# Tuning a nanobody against a DUF6894 domain protein

The starting design is a 112-residue nanobody that sits across a helix and the neighboring strands of a DUF6894 domain-containing protein from the Rhizobium/Agrobacterium group.

Target sequence: MSSFQFRFWDRDGAVATDEIYEFRDLFAAVDEAKLVLAEMVLDGIPAKSGDVMAVEVVNADGVIAAKVGLTLSVDYPSA

Starting nanobody: EVQLVESGGGLVQAGGSLRLSCVASGINSRMYAAAWYRQPPGNERDWVATIMVSYIEYADSVKGRFTVSRDNAKNTLYLQMNSLEPEDTATYYCWDKIRQIWGQGTLVTVSS

Numbering runs sequentially along each chain, with no antibody scheme. All structures and outcomes here are computed, so real binding may differ.

The binder's CDR1 lies along the helix, near the target's E39, M40 and D43. CDR2 covers the target's F6, Y21, F23 and E32, while CDR3 reaches its F8, E19 and D43. Each variant is built on, and compared with, the best design so far: the template. Edits always refer to the binder.

## 1. V53Y, Y55F, K97R

V53 rests on the target's L35 and V36 and bonds to E32 through its backbone. Y55 touches the target's Y21, F23 and E32 and hydrogen-bonds to the E22 backbone, while K97 forms a salt bridge with target E19.

Checked in silico, this looks like a binder downgrade. The model cannot place the variant reliably. Tyrosine at 53 may crowd the helix, but no edit is isolated.

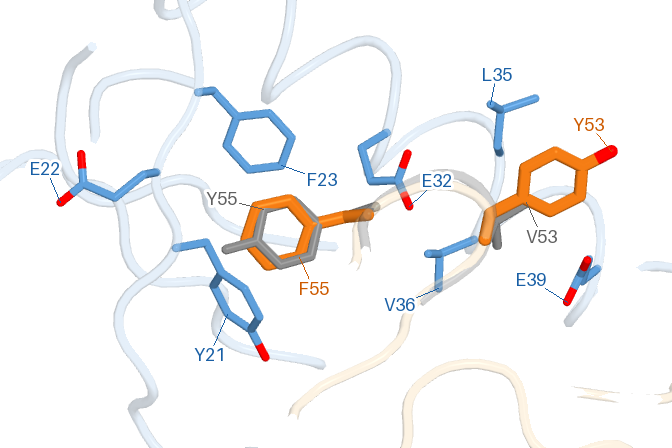
Y55F and V53Y near target Y21, F23, E32, L35 and V36, with old side chains gray, new ones orange and target residues blue. Throughout, dashed lines are the polar contacts of just the one model drawn; only those that persist from model to model count as bonds in the text.

## 2. Y55P, E57Y

Y55 lies against the target's Y21 and F23, with a backbone hydrogen bond to E32. E57 only grazes target I20.

The predicted effect on binding is detrimental, and the pose is uncertain. Proline has neither an aromatic ring nor a backbone NH, so it plausibly suits position 55 poorly.

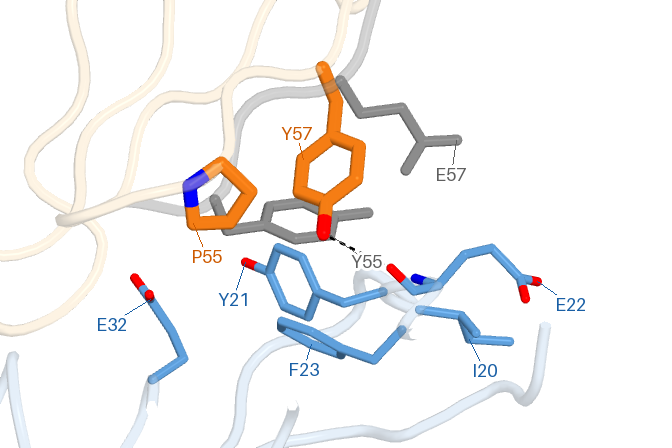
Y55P and E57Y beside target I20, Y21, E22, F23 and E32.

## 3. M52Y, Y55H

M52 nestles among the target's F6, Y21, E32 and V36, with Y55 alongside on Y21 and F23.

The variant is predicted to lose affinity, and no dependable pose emerges. A rigid ring may not fit where flexible methionine does, and histidine offers less hydrophobic surface at 55.

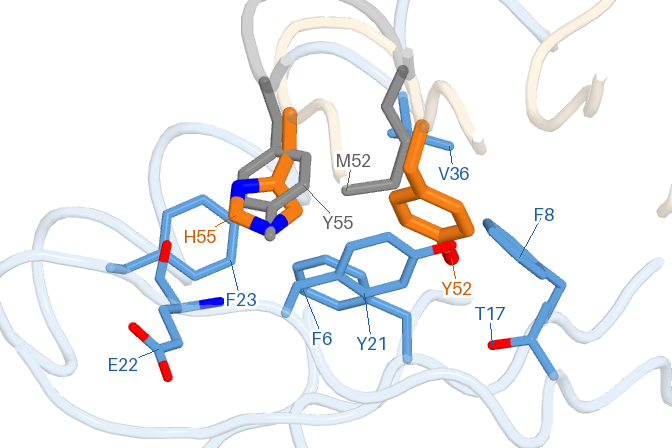
M52Y and Y55H with target F6, Y21, F23 and V36.

## 4. Y32M, M52I, I98T

Binder Y32 spans the target's V36, E39, M40 and D43. M52 sits by target F6 and Y21, and I98 touches target F8.

In silico, the trio looks like a downgrade. Its placement is unresolved, perhaps because three hydrophobic contacts change shape or polarity at once.

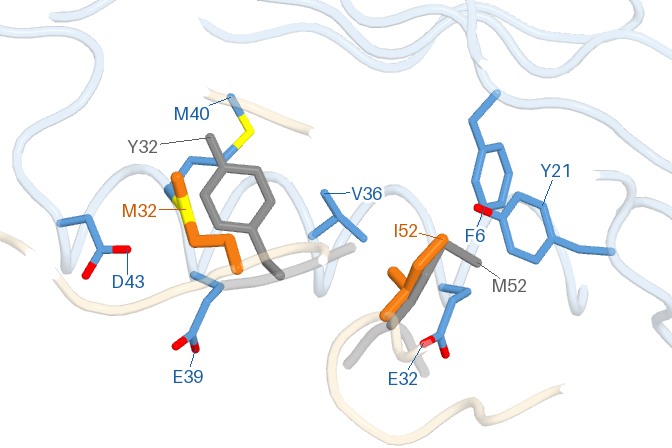
Y32M and M52I near target F6, Y21, V36, M40 and D43.

## 5. N28D, A33K

N28 leans on the target's D43, and A33 just brushes its F8.

The computed effect is unfavorable, again without a trustworthy pose. Lysine may be too long and charged for the space beside the target's F8, while aspartate could repel its D43.

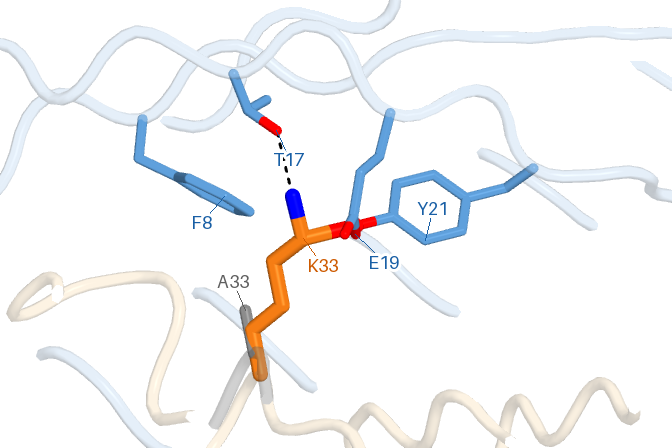
A33K beside target F8, T17, E19 and Y21.

## 6. A33V, K97E

A33 hardly reaches the target's F8, and K97 pairs with its E19.

This variant is predicted to gain a lot of affinity and becomes the template. V33 contacts the target's F8 and V36, probably filling space that alanine leaves empty. E97 touches target T17 and hydrogen-bonds to Y21, but also puts a like charge near E19, so the contacts do not fully explain the gain. CDR1 shifts too: R30 and Y32 form new bonds to target D43, while N28 and S29 loosen their hold.

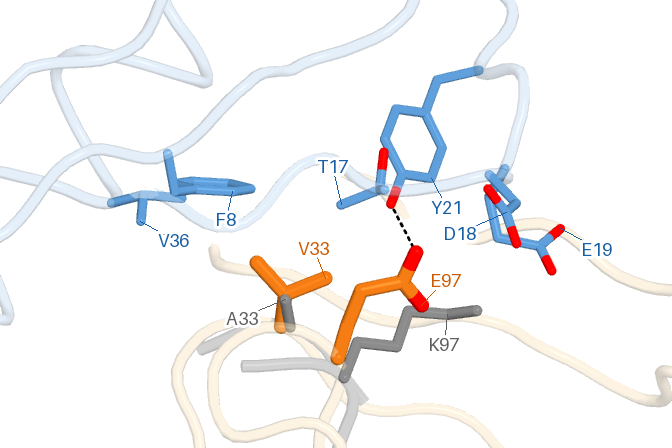
K97E and A33V with target F8, T17, E19, Y21 and V36.

## 7. R30P, E57L

R30 forms salt bridges with the target's E39 and D43. E57 now skims target E22.

The modelled result is a downgrade. L57 settles against the target's E22, but P30 scarcely reaches D43, and M52 loses target V36. Giving up the charge pairing is the likely cost.

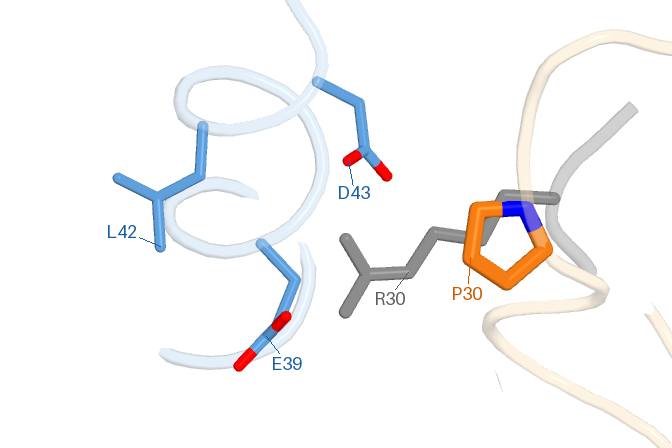
R30P beside target E39, L42 and D43.

## 8. Y55F, E57L

Y55 covers the target's Y21, F23 and E32, with hydrogen bonds to E22 and E32. E57 sits lightly by target E22.

The predicted effect is strongly detrimental. F55 keeps the target's F23 and E32 but loses both bonds, and L57 takes over the contact with Y21. M52 also slips off target V36. This combination seems to unseat CDR2, which need not mean either edit would alone.

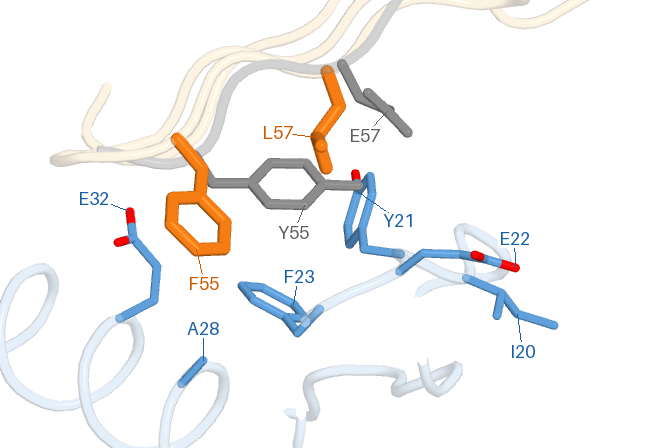
Y55F and E57L near target Y21, E22, F23 and E32.

## 9. S54R, E57Q, Q100K

S54 hydrogen-bonds to the target's E32 through both backbone and side chain. E57 grazes target E22, and Q100 touches target V15.

The variant gains predicted affinity, so all three edits carry forward. K100 keeps the target's V15 and adds a hydrogen bond to the A16 backbone and a salt bridge with D18. R54 retains the backbone bond and reaches target L35, while Q57 stays peripheral. Binder Y37 and T50 engage target E19, and E97 trades its bond to target Y21 for the D18 backbone. Every edit makes the binder more positive, which probably suits this acidic surface.

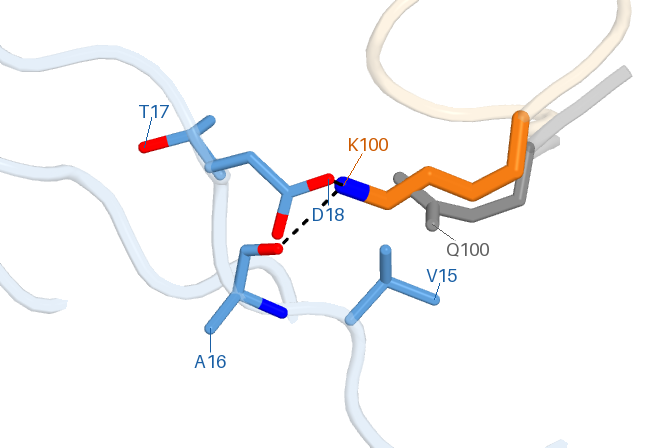
Q100K with target V15, A16, T17 and D18.

## 10. N28D, R30K

N28 is at the fringe of the target's D43, while R30 bridges its E39 and D43.

Checked in silico, this looks like a wash, and the template stays. K30 keeps both salt bridges, and D28 makes no lasting contact. Either basic side chain appears to serve at 30.

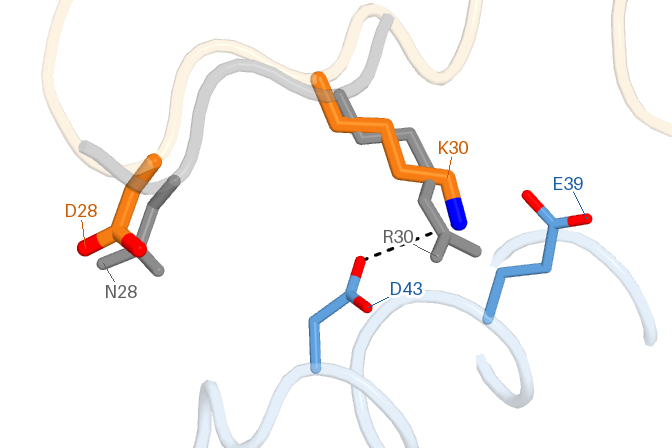
R30K and N28D near target E39 and D43.

## 11. R30Q, Y32L, Y55P

R30 pairs with the target's E39 and D43. Y32 touches both, plus M40, and hydrogen-bonds to D43. Y55 holds the target's Y21, F23 and E32.

The expected effect is severely detrimental. Q30 merely touches the target's D43, L32 keeps only M40, and P55 disengages. New contacts, including a salt bridge from R54 to target E32, apparently cannot offset weakening both CDR1 and CDR2.

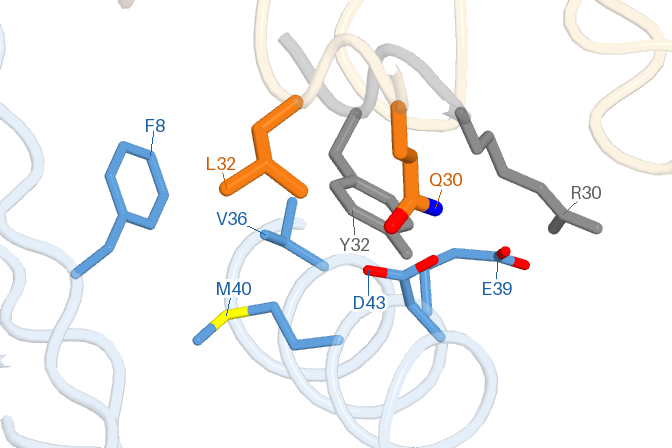
Y32L and R30Q beside target V36, E39, M40 and D43.

## 12. R54T, Y55F

R54 touches the target's L35 and bonds to E32 through its backbone. Y55 hydrogen-bonds to the target's E22 backbone.

The variant is predicted to gain affinity and becomes the template. T54 keeps the target's L35 and restores a side-chain hydrogen bond to E32. F55 lies against target Y21, E22, F23 and E32, while Q57 takes over the bond to the E22 backbone. Unlike in variant 8, phenylalanine stays well seated, suggesting that its success depends on its neighbors.

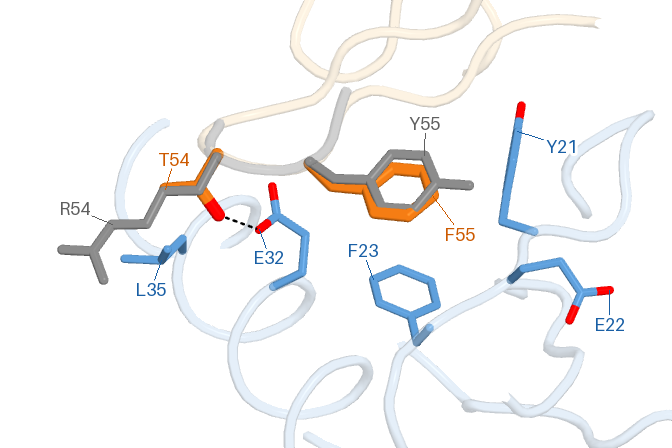
Y55F and R54T with target Y21, E22, F23, E32 and L35.

## 13. I56T, I98L

I56 has no persistent contact with the target, and I98 rests on target F8.

In silico, it comes out about even, so neither edit is kept. T56 stays clear of the target and L98 still meets its F8, consistent with a conservative hydrophobic swap. New hydrogen bonds from binder Q57 and N72 bring no evident benefit.

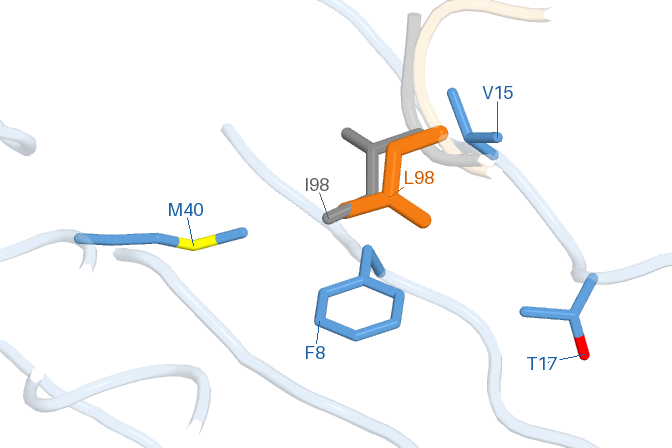
I98L near target F8, V15, T17 and M40.

## 14. R30Y, F55M

R30 holds its salt bridges to the target's E39 and D43, and F55 covers target Y21 through F23 and E32.

The predicted effect is detrimental. Y30 only brushes the target's D43, and M55 keeps most contacts but loses E22. Removing the charge at 30 probably matters, though the missing ring at 55 may contribute.

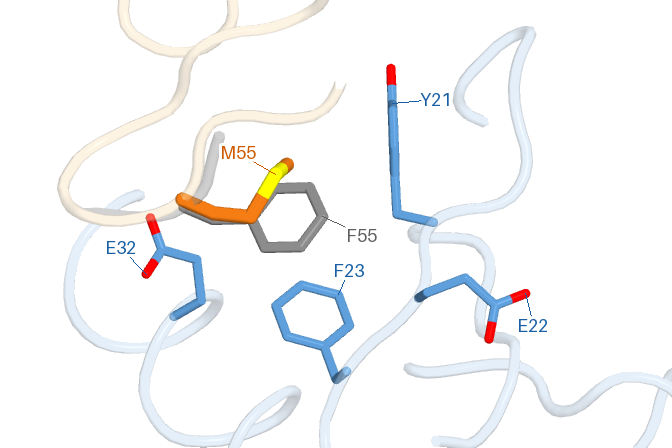
F55M beside target Y21, E22, F23 and E32.

## 15. Y32W, F55K

Y32 lies over the target's E39, M40 and D43, and F55 meets its aromatic Y21 and F23.

The variant loses affinity in the model. W32 keeps tyrosine's contacts and adds target I45. K55 hydrogen-bonds to the target's E22 backbone but leaves Y21. Lysine on this aromatic patch is the likelier problem, although tryptophan is not tested alone.

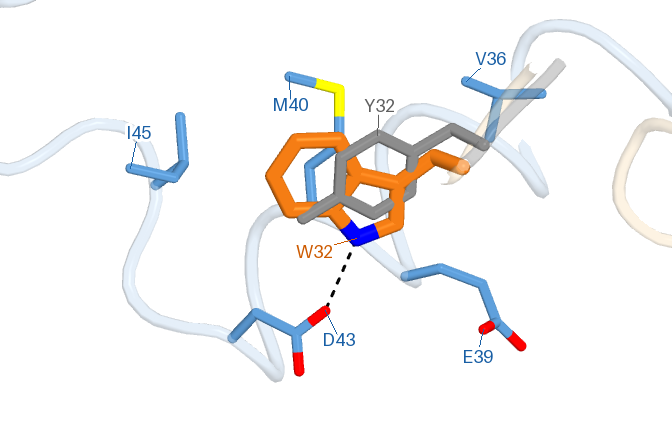
Y32W with target V36, E39, M40, D43 and I45.

## 16. F55Y, Q57E

F55 and Q57 both touch the target's E22, and Q57 hydrogen-bonds to its backbone.

Checked in silico, this double reversion looks like a downgrade. Y55 regains the bond to the target's E22 backbone, but E57 draws away. Glutamate lacks glutamine's hydrogen-bond donor and may be repelled by that acidic neighbor.

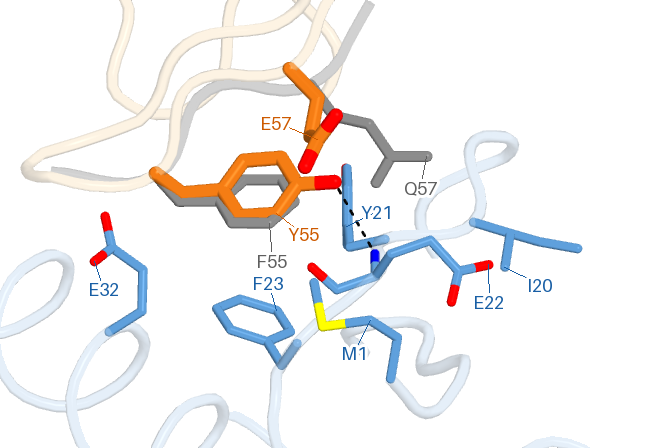
F55Y and Q57E near target Y21, E22, F23 and E32.

## 17. M52Y, T54V, E97Q

M52 contacts the target's F6, Y21 and E32, and T54 hydrogen-bonds to E32. E97 touches target T17 and bonds to the D18 backbone despite the like charge.

The computed effect is strongly unfavorable, with no reliable pose. Tyrosine at 52 may again be too bulky, and valine cannot make threonine's side-chain bond. The contribution of E97Q is unknown.

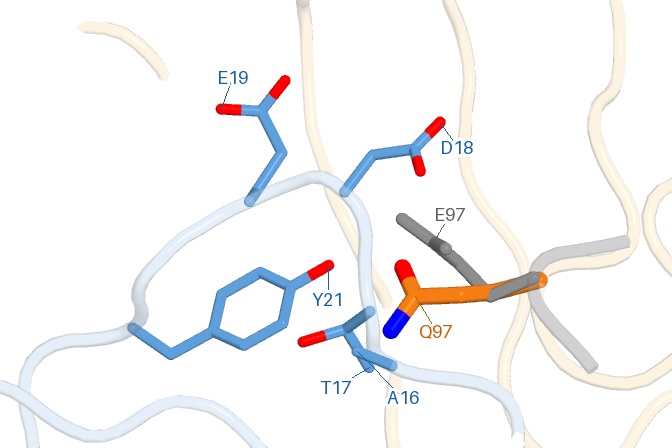
E97Q, with the variant laid onto the template's pose, near target T17, D18 and E19.

## 18. F55L, W95F

F55 spreads over the target's Y21, E22, F23 and E32, while W95 just reaches its D18.

The variant is predicted to lose affinity. L55 and Q57 no longer lie against the target's E22, and F95 makes no consistent contact. Leucine probably covers this patch less well than a flat ring.

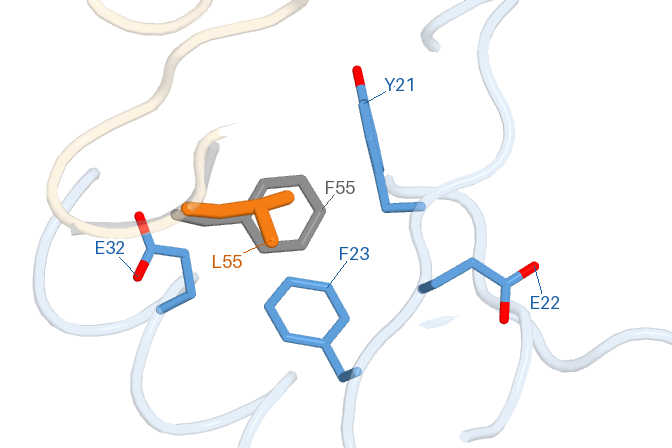
F55L beside target Y21, E22, F23 and E32.

## What this target wants from a binder

The best design is variant 12, carrying A33V, S54T, Y55F, E57Q, K97E and Q100K. It is predicted to bind far better than the start, with a confidently modelled interface.

Final nanobody: EVQLVESGGGLVQAGGSLRLSCVASGINSRMYVAAWYRQPPGNERDWVATIMVTFIQYADSVKGRFTVSRDNAKNTLYLQMNSLEPEDTATYYCWDEIRKIWGQGTLVTVSS

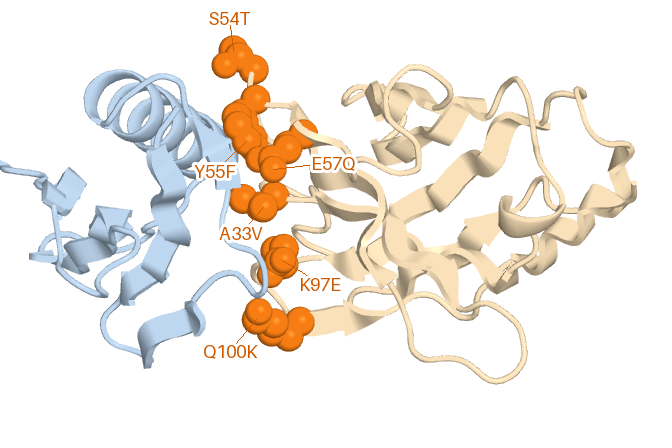
The final complex, with the target pale blue, the binder pale orange and side chains that differ from the start as orange spheres.

The predictions favor a hydrophobic center ringed by polar contacts, though edits came in groups, so individual preferences are inferences. In the center, keep compact V33 and V53, flexible M52, and isoleucine or leucine at 98, against the target's F6, F8, Y21, L35 and V36. Position 55 prefers an aromatic ring on target Y21 and F23. Phenylalanine does best when flanked by T54, whose hydroxyl bonds to target E32, and Q57, whose amide bonds to the target's E22 backbone.

Around the rim, the model favors arginine or lysine at 30 for the target's E39 and D43, Y32 over its M40 and D43, and K100 for its D18. Framework Y37 and R70 add bonds to target E19 and E39. E97 belongs to the favored design despite its acidic surroundings, so charge matching is not the whole story.

The predictions argue against uncharged residues at 30, proline or other non-aromatic residues at 55, and bulky replacements at 33, 52 or 53.